# Binding a Helical Face of a Bacterial Antidote Protein

A tyrosine projects from a helix of the target, a bacterial addiction module antidote protein, offering a ring for packing and a hydroxyl for hydrogen bonding. A 71-residue minibinder meets this helical surface with a sheet and a helix of its own.

Target: MNKKIHIKKSYRNLSKYEDYLIKKLKNKRYAAMYLQEALEDYQESGDTAVLLIAFRYVAKAQGGIAGLAKKTHLHEKTLYRTLSKNGNPRLDTLWRLFSALGFQLRVATA

Starting binder: MLKIRAKGADAILTIKKKPEEDFYRVILYLRPADSKDDDYEPQLLLQIDSREELEELIEDFGGDYEIIEED

Predicted structure:
């Protein structure tokens, strides 16, 4: 089931759902499942923007962008740009980001 | 998959549910306030666990809506 829905132009409603998501993503197992869903979406759509936004929220929930920047030895500005909807991280950057958050990338048969 | 667009759309929600799963995968797209009609940008990927929660989300963002695509 797929739907597109009009927004009421309320930043308060967006924050409500951002806060809901960040709270859930503090749980590491949930964050892993969430990233898996984002990877599956990317595999189906080819749209990196959704994957990168999902990664950004996991980073926010798991110690913040500042913490991730420190662990990966990247500037915060660079990391924000890399994880923006227009970012295109290199493969080694993605692996560093996953590793820094305590996750692994694995290949499975479809 | 259900794609709906409310009239005068500032947002699009794409909502997917696989038959074997107990949750909805929702992607929220927003149109920047001063941009062109076709320039929707993804903002959030959400996992919504119940139909009641999904309906609340739709009311919060959709209100009066039209269905653009349904599988």
């Amino acid at each position: 089931m797929n739907k597109k829905i009009h927004i009421k132009k309320s930043y308060r409603n967006l924050s409500k759902y951002e806060d809901y998501l960040i709270k859930k993503l503090k749980n590491k197992r949930y964050a892993a499942m969430y990233l898996q869903e984002a990877l599956e979406d990317y595999q189906e759509s080819g749209d990196t923007a959704v994957l990168l936004i999902a990664f950004r929220y996991v980073a926010k929930a798991q110690g913040g962008i500042a913490g991730l920047a420190k662990k990966t030895h990247l500037h915060e500005k660079t990391l924000y740009r890399t994880l923006s909807k227009n970012g295109n991280p290199r493969l080694d950057t993605l692996w560093r980001l996953f590793s820094a958050l305590g996750f692994q990338l694995r290949v499975a048969t479809a | 998959m259900l794609k709906i667009r409310a009239k005068g759309a500032d947002a699009i929600l794409t909502i997917k549910k696989k038959p074997e799963e107990d949750f909805y995968r929702v992607i929220l797209y927003l149109r920047p306030a001063d941009s062109k009609d076709d320039d929707y940008e993804p903002q959030l990927l959400l996992q919504i666990d119940s139909r009641e929660e999904l309906e609340e989300l739709i009311e919060d963002f959709g209100g009066d809506y039209e269905i653009i695509e349904e599988d």

The tyrosine, target Y17, lies against binder L44 and L46 of strand 4 and L57, D60 and F61 of helix 1. All structures are predicted, and every effect comes from a computed interface score with no experimental confirmation.

Each variant is compared with the incumbent, the best design so far, and its replacements carry forward only if it is superior. Replacements always refer to the binder.

## L28Y and Q43N

This variant is inferior by the score. On strand 3, tyrosine turns a faint contact with target L14 into packing, while the shorter amide on strand 4 stays marginal. The binder moves and its F61 leaves target N13 and Y17, which may outweigh the gain.

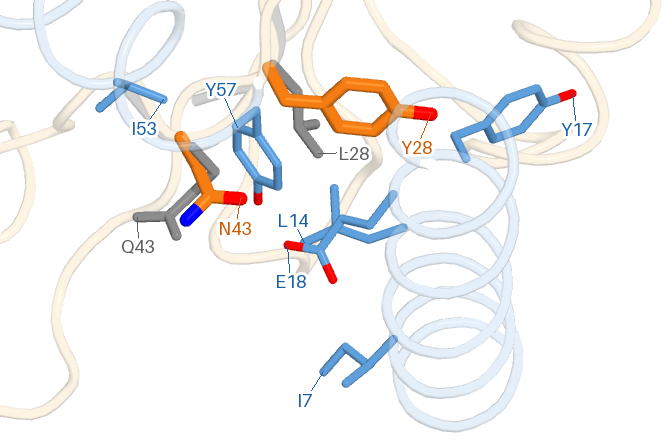
Q43N and L28Y near target L14, Y17, I53 and Y57, with old side chains gray, new ones orange and target residues blue. Only one of the repeated predictions is pictured each time, with dashes for its possible hydrogen bonds; the discussion ignores those that don't recur across predictions.

## A11S and L46G

Predicted affinity is far lower, and no reliable binding arrangement emerges. Binder A11, on strand 2, only grazes target I5, whereas L46 covers target Y17 and L21. Glycine removes that cover and favors strands poorly, making it the likelier cause.

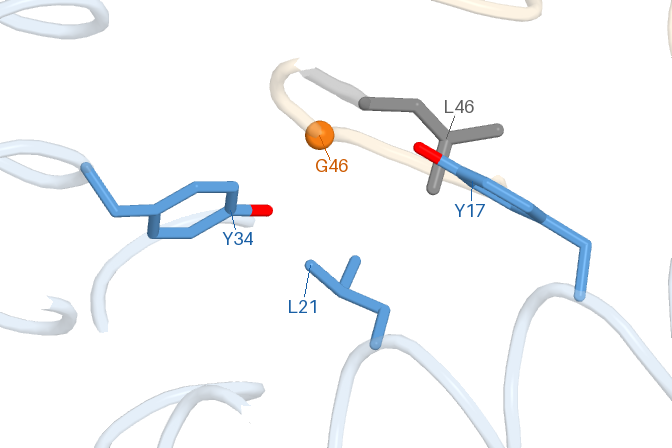
L46G beside target Y17, L21 and Y34.

## I27V and L30V

These two strand 3 replacements give lower predicted affinity. Binder V27 still meets target V50, and position 30 trades slight contacts with target I7 and L14 for one with Y11. Binder D60 slips off target N13, but the contacts offer no clear cause.

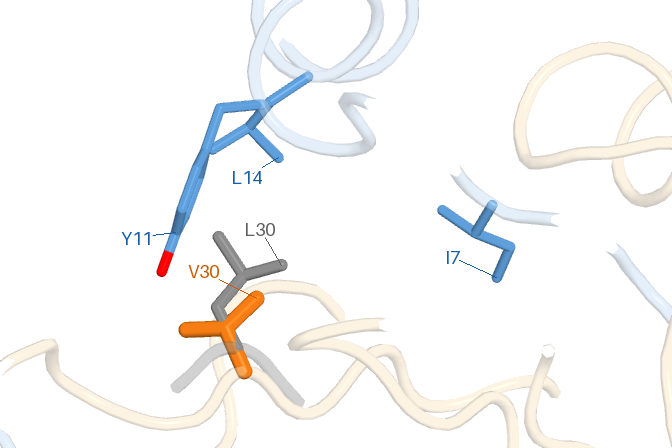
L30V near target I7, Y11 and L14.

## L13E and I15Y

The variant is far inferior by the score and cannot be placed confidently. Neither original strand 2 residue makes lasting contact with the target. A charge and a larger ring may instead disturb the binder's fold.

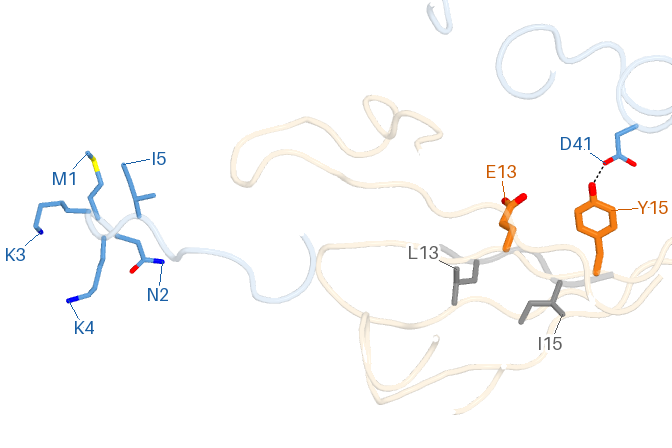
I15Y and L13E with target residues M1 to I5 and D41.

## A6Q, I12D, L44W and L57F

Predicted affinity is far lower, again without a dependable complex. Binder L44 fits among target L14, Y17, E18 and Y57, and L57 adjoins Y17, so larger rings may crowd the site. Changes at A6 and I12, on strands 1 and 2 with little or no target contact, could also harm the fold.

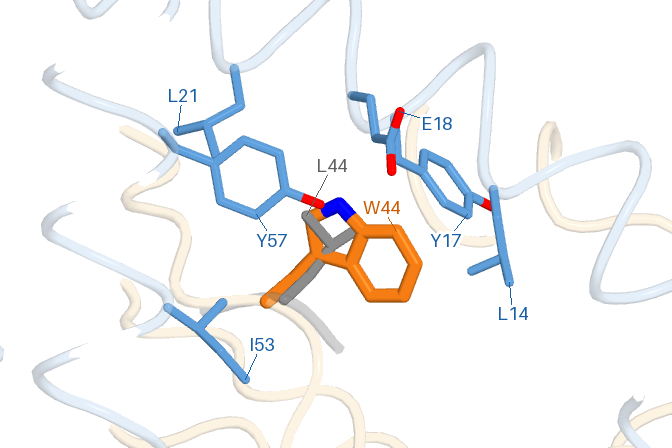
L44W among target L14, Y17, E18, L21, I53 and Y57.

## G8K and F61Y

The score is essentially unchanged. Lysine gives up the loop glycine's faint contact with target H6. Binder Y61 keeps target N13 and Y17, exchanges L14 for S10 and hydrogen-bonds to the S10 backbone. The binder resettles, with gains and losses that apparently balance.

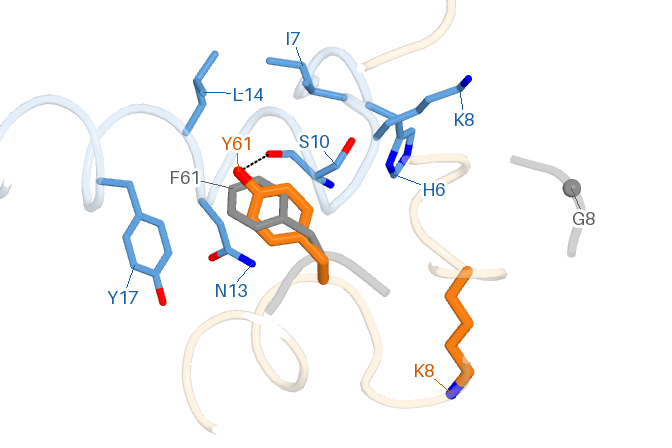
F61Y and G8K near target H6, S10, N13, L14 and Y17.

## L30M and L57M

This variant is superior by the score and becomes the incumbent. Binder L30 only brushes the target, but M30 settles against target S10, Y11 and L14, while M57 preserves the packing and backbone hydrogen bond with Y17. Flexible methionines may ease a better fit: the binder shifts, its L45 reaching target V50 and its L46 reaching Y20.

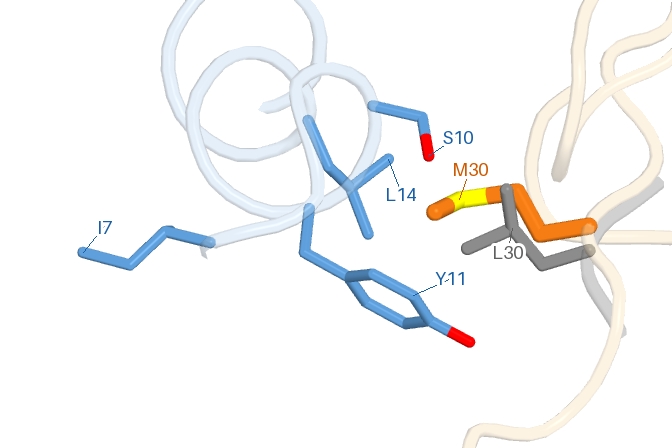
L30M beside target I7, S10, Y11 and L14.

## P42T and E59L

Predicted affinity is lower. On strand 4, threonine keeps target V50 and I53 but loses A49, and binder L45 also leaves V50. Proline's rigid, nonpolar ring may suit this patch better, though the helix replacement, which drops a faint contact with target K9, could contribute.

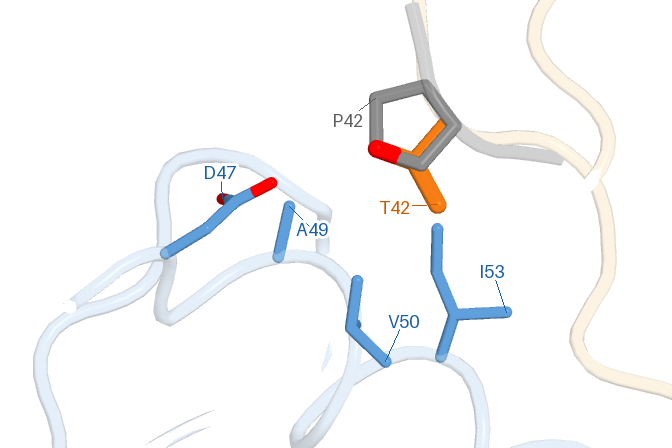
P42T near target A49, V50 and I53.

## R25T, Q47L, I48L and F61Y

Predicted affinity is higher, and all four replacements enter the incumbent. On strand 4, glutamine meets target Y30 and hydrogen-bonds to E37; L47 instead lies across Y30, M33, Y34 and E37, with a backbone hydrogen bond to Y30. Binder L48 firms up a slight contact with target Y20.

On strand 3, T25 trades arginine's salt bridge with target E40 for a hydrogen bond to E37. Binder Y61 adds one to the backbone of target L14. Broader nonpolar burial plausibly helps, but no replacement is isolated.

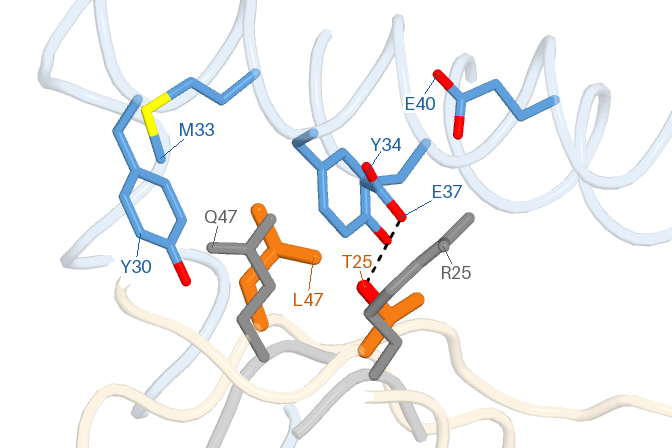
Q47L and R25T near target Y30, M33, Y34, E37 and E40.

## E21L and A33P

These loop replacements leave predicted affinity about level. Leucine removes a negative charge near target E37, and proline newly grazes target Y11. Both positions appear too peripheral to matter much.

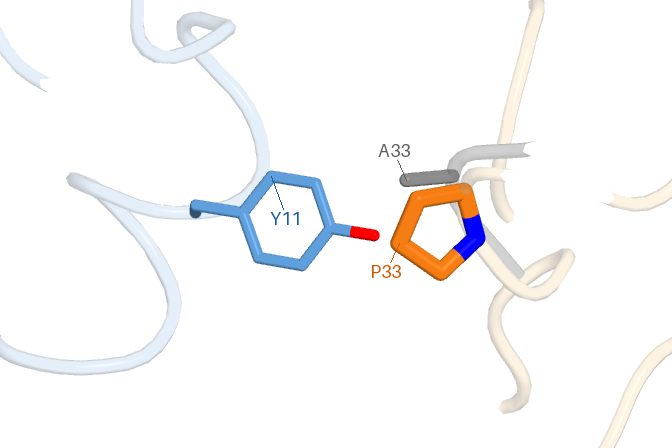
A33P beside target Y11.

## A6M and D22P

The variant is superior by the score and takes over as incumbent. Neither the strand 1 position nor the loop position holds a target contact before or after, so contacts do not explain the gain. Better internal packing or a stiffer loop is possible.

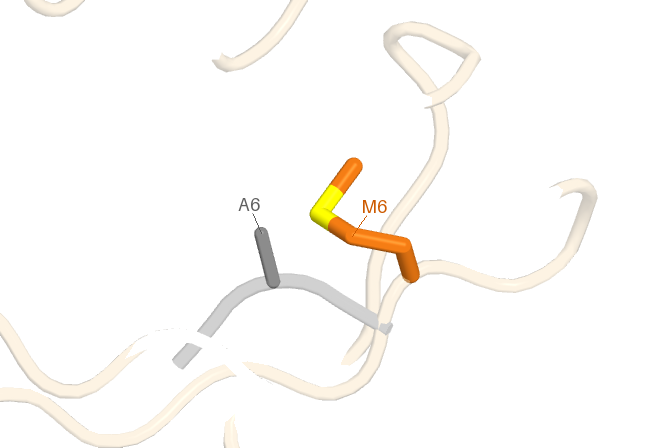
A6M, with the old binder overlaid on the new pose and no target residue close enough to draw.

## G8K and M30E

The score hardly moves. Binder K8 again loses touch with target H6, and E30 abandons methionine's packing against target S10 and Y11. That packing seems dispensable here, though a new backbone hydrogen bond from binder L47 to target Y20 may compensate.

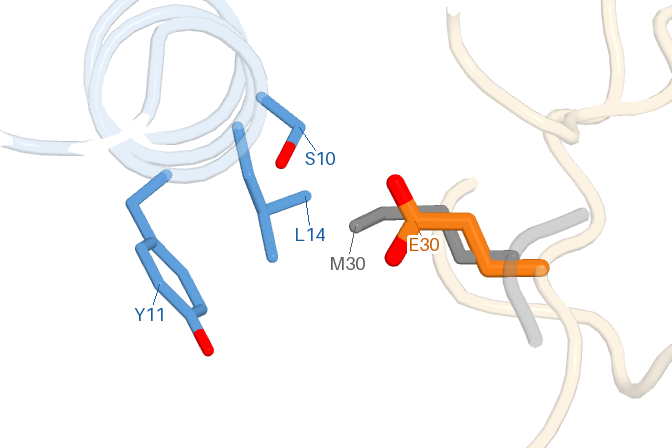
M30E near target S10, Y11 and L14.

## D34G and Q43V

Predicted affinity is similar. Loop position 34 stays clear of the target, and valine, like glutamine, only skims target L14, I53 and Y57. Added hydrophobicity probably achieves little with so little burial.

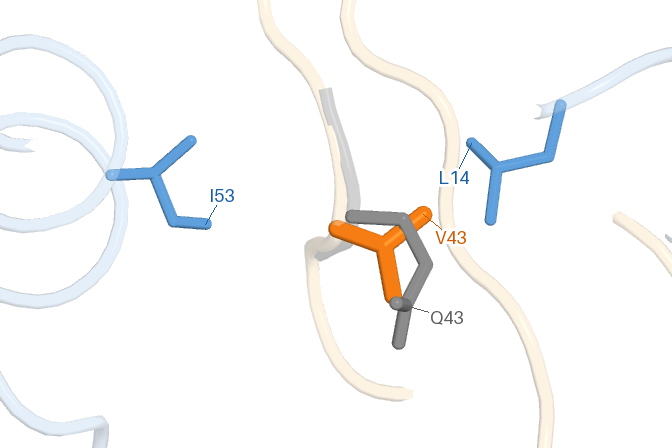
Q43V near target L14 and I53.

## D10N, K18Q, L46F and L47F

This variant is inferior by the score. Binder Q18 forfeits the loop lysine's salt bridges with target E37 and E40, and F46 keeps target Y17 but loses Y20 and L21. Either loss could be responsible. Binder F47 retains leucine's packing partners without its backbone hydrogen bond, while N10, on strand 2, remains out of contact.

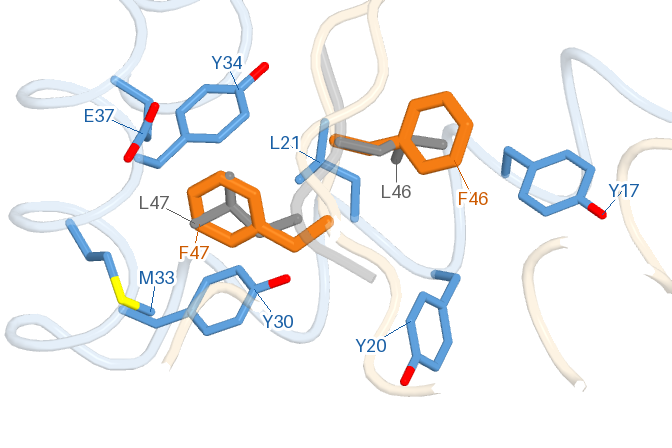
L47F and L46F among target Y17, Y20, L21, Y30, M33, Y34 and E37.

## K16A, E41W, P42F and Y61A

Predicted affinity is lower. Salt bridges from binder K16 (strand 2) to target E44 and from binder E41 (strand 4) to target K85 disappear, as does binder Y61's hold on target S10, N13 and Y17. As the binder moves, its W41 gains a backbone hydrogen bond with target K85 and its F42 reaches L14, I53 and Y57, apparently too little recompense.

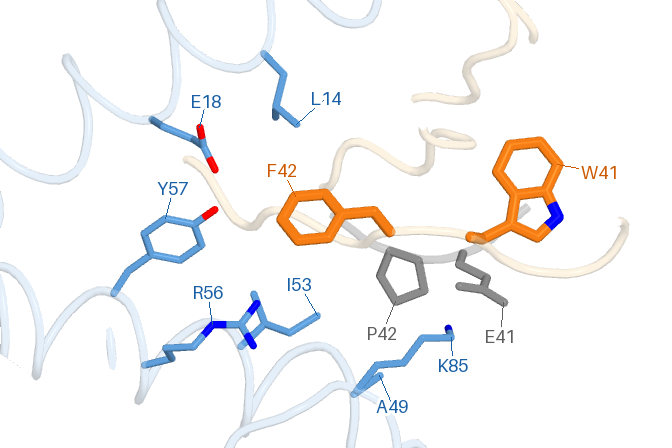
P42F and E41W near target L14, I53, Y57 and K85.

## L45I, E56M, M57W and D60F

The variant is far inferior by the score. Binder I45 loses target A38, while W57 spreads from target Y17 onto K16 and Y20. Binder M56 and F60 give up both salt bridges to target K16, and F60 also loses hydrogen bonds to N13 and Y17. Nonpolar bulk seems a poor substitute for this polar network.

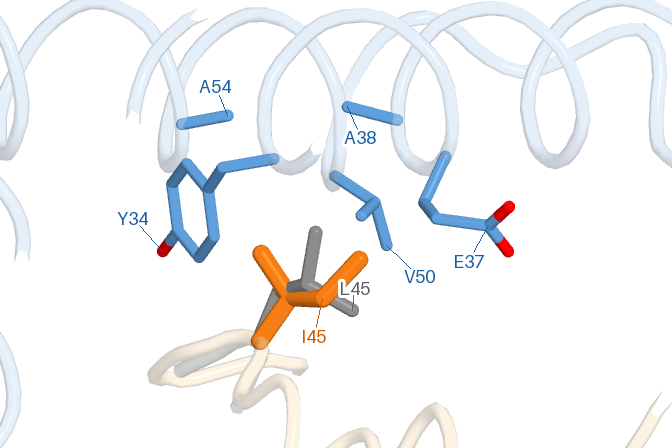
L45I among target Y34, E37, A38, V50 and A54.

## L28I, R31L, A33L and L48I

Predicted affinity is about the same. In the binder's loop, L31 removes a positive charge near target K3, and L33 gains packing with target I7. On the strands, I28 still only grazes target L14 and I48 loosens its contact with Y20. These small changes may cancel.

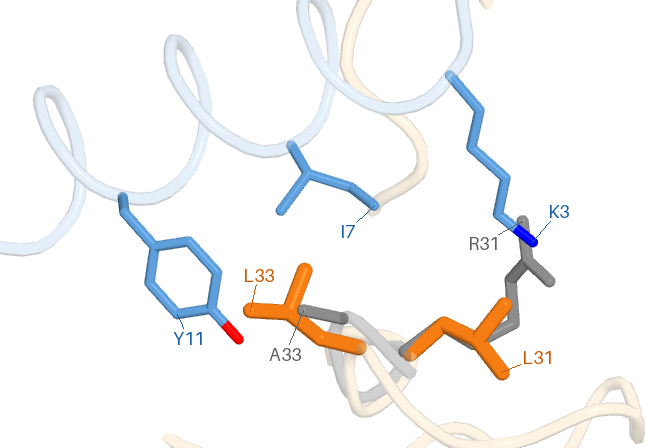
A33L and R31L near target K3, I7 and Y11.

## T14V and I67V

The score stays level. These positions on strands 2 and 5 have no lasting target contact with either side chain, consistent with the neutral result.

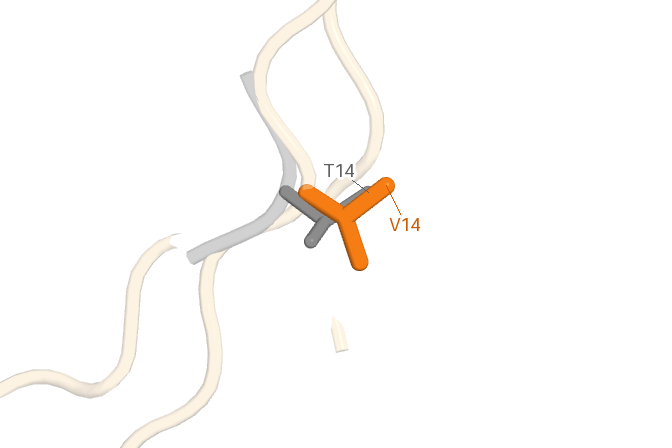
T14V, with no target residue near enough to draw.

## The final design

The best design carries A6M, D22P, R25T, L30M, Q47L, I48L, L57M and F61Y. Its modelled interface is confident, and its predicted affinity is far higher than at the start.

Final binder: MLKIRMKGADAILTIKKKPEEPFYTVILYMRPADSKDDDYEPQLLLLLDSREELEEMIEDYGGDYEIIEED

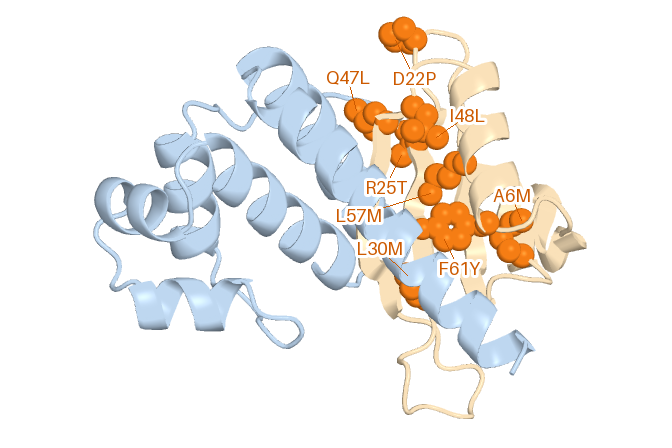
The final complex, with the target pale blue, the binder pale orange and changed side chains as orange spheres.

## What the target wants

The predictions favor a nonpolar strand laid across the target's helices. Binder P42 covers target V50 and I53, and leucines 44 to 47 engage target Y17, L21, Y30, Y34 and Y57, with backbone hydrogen bonds from positions 45 and 47. Around target Y17, they favor a flexible nonpolar side chain at binder position 57, an acid at 60 and an aromatic ring at 61.

At the rim, they favor complementary charges: binder E56 and D60 for target K16, binder K16 and K18 for the target's glutamates, and binder E41 for target K85. Binder positions 21, 33 and 34 appear tolerant.

Although tested only in combination, the changes to avoid are glycine or large rings among the strand 4 leucines, removal of paired charges, and charged replacements for strand 2's nonpolar residues.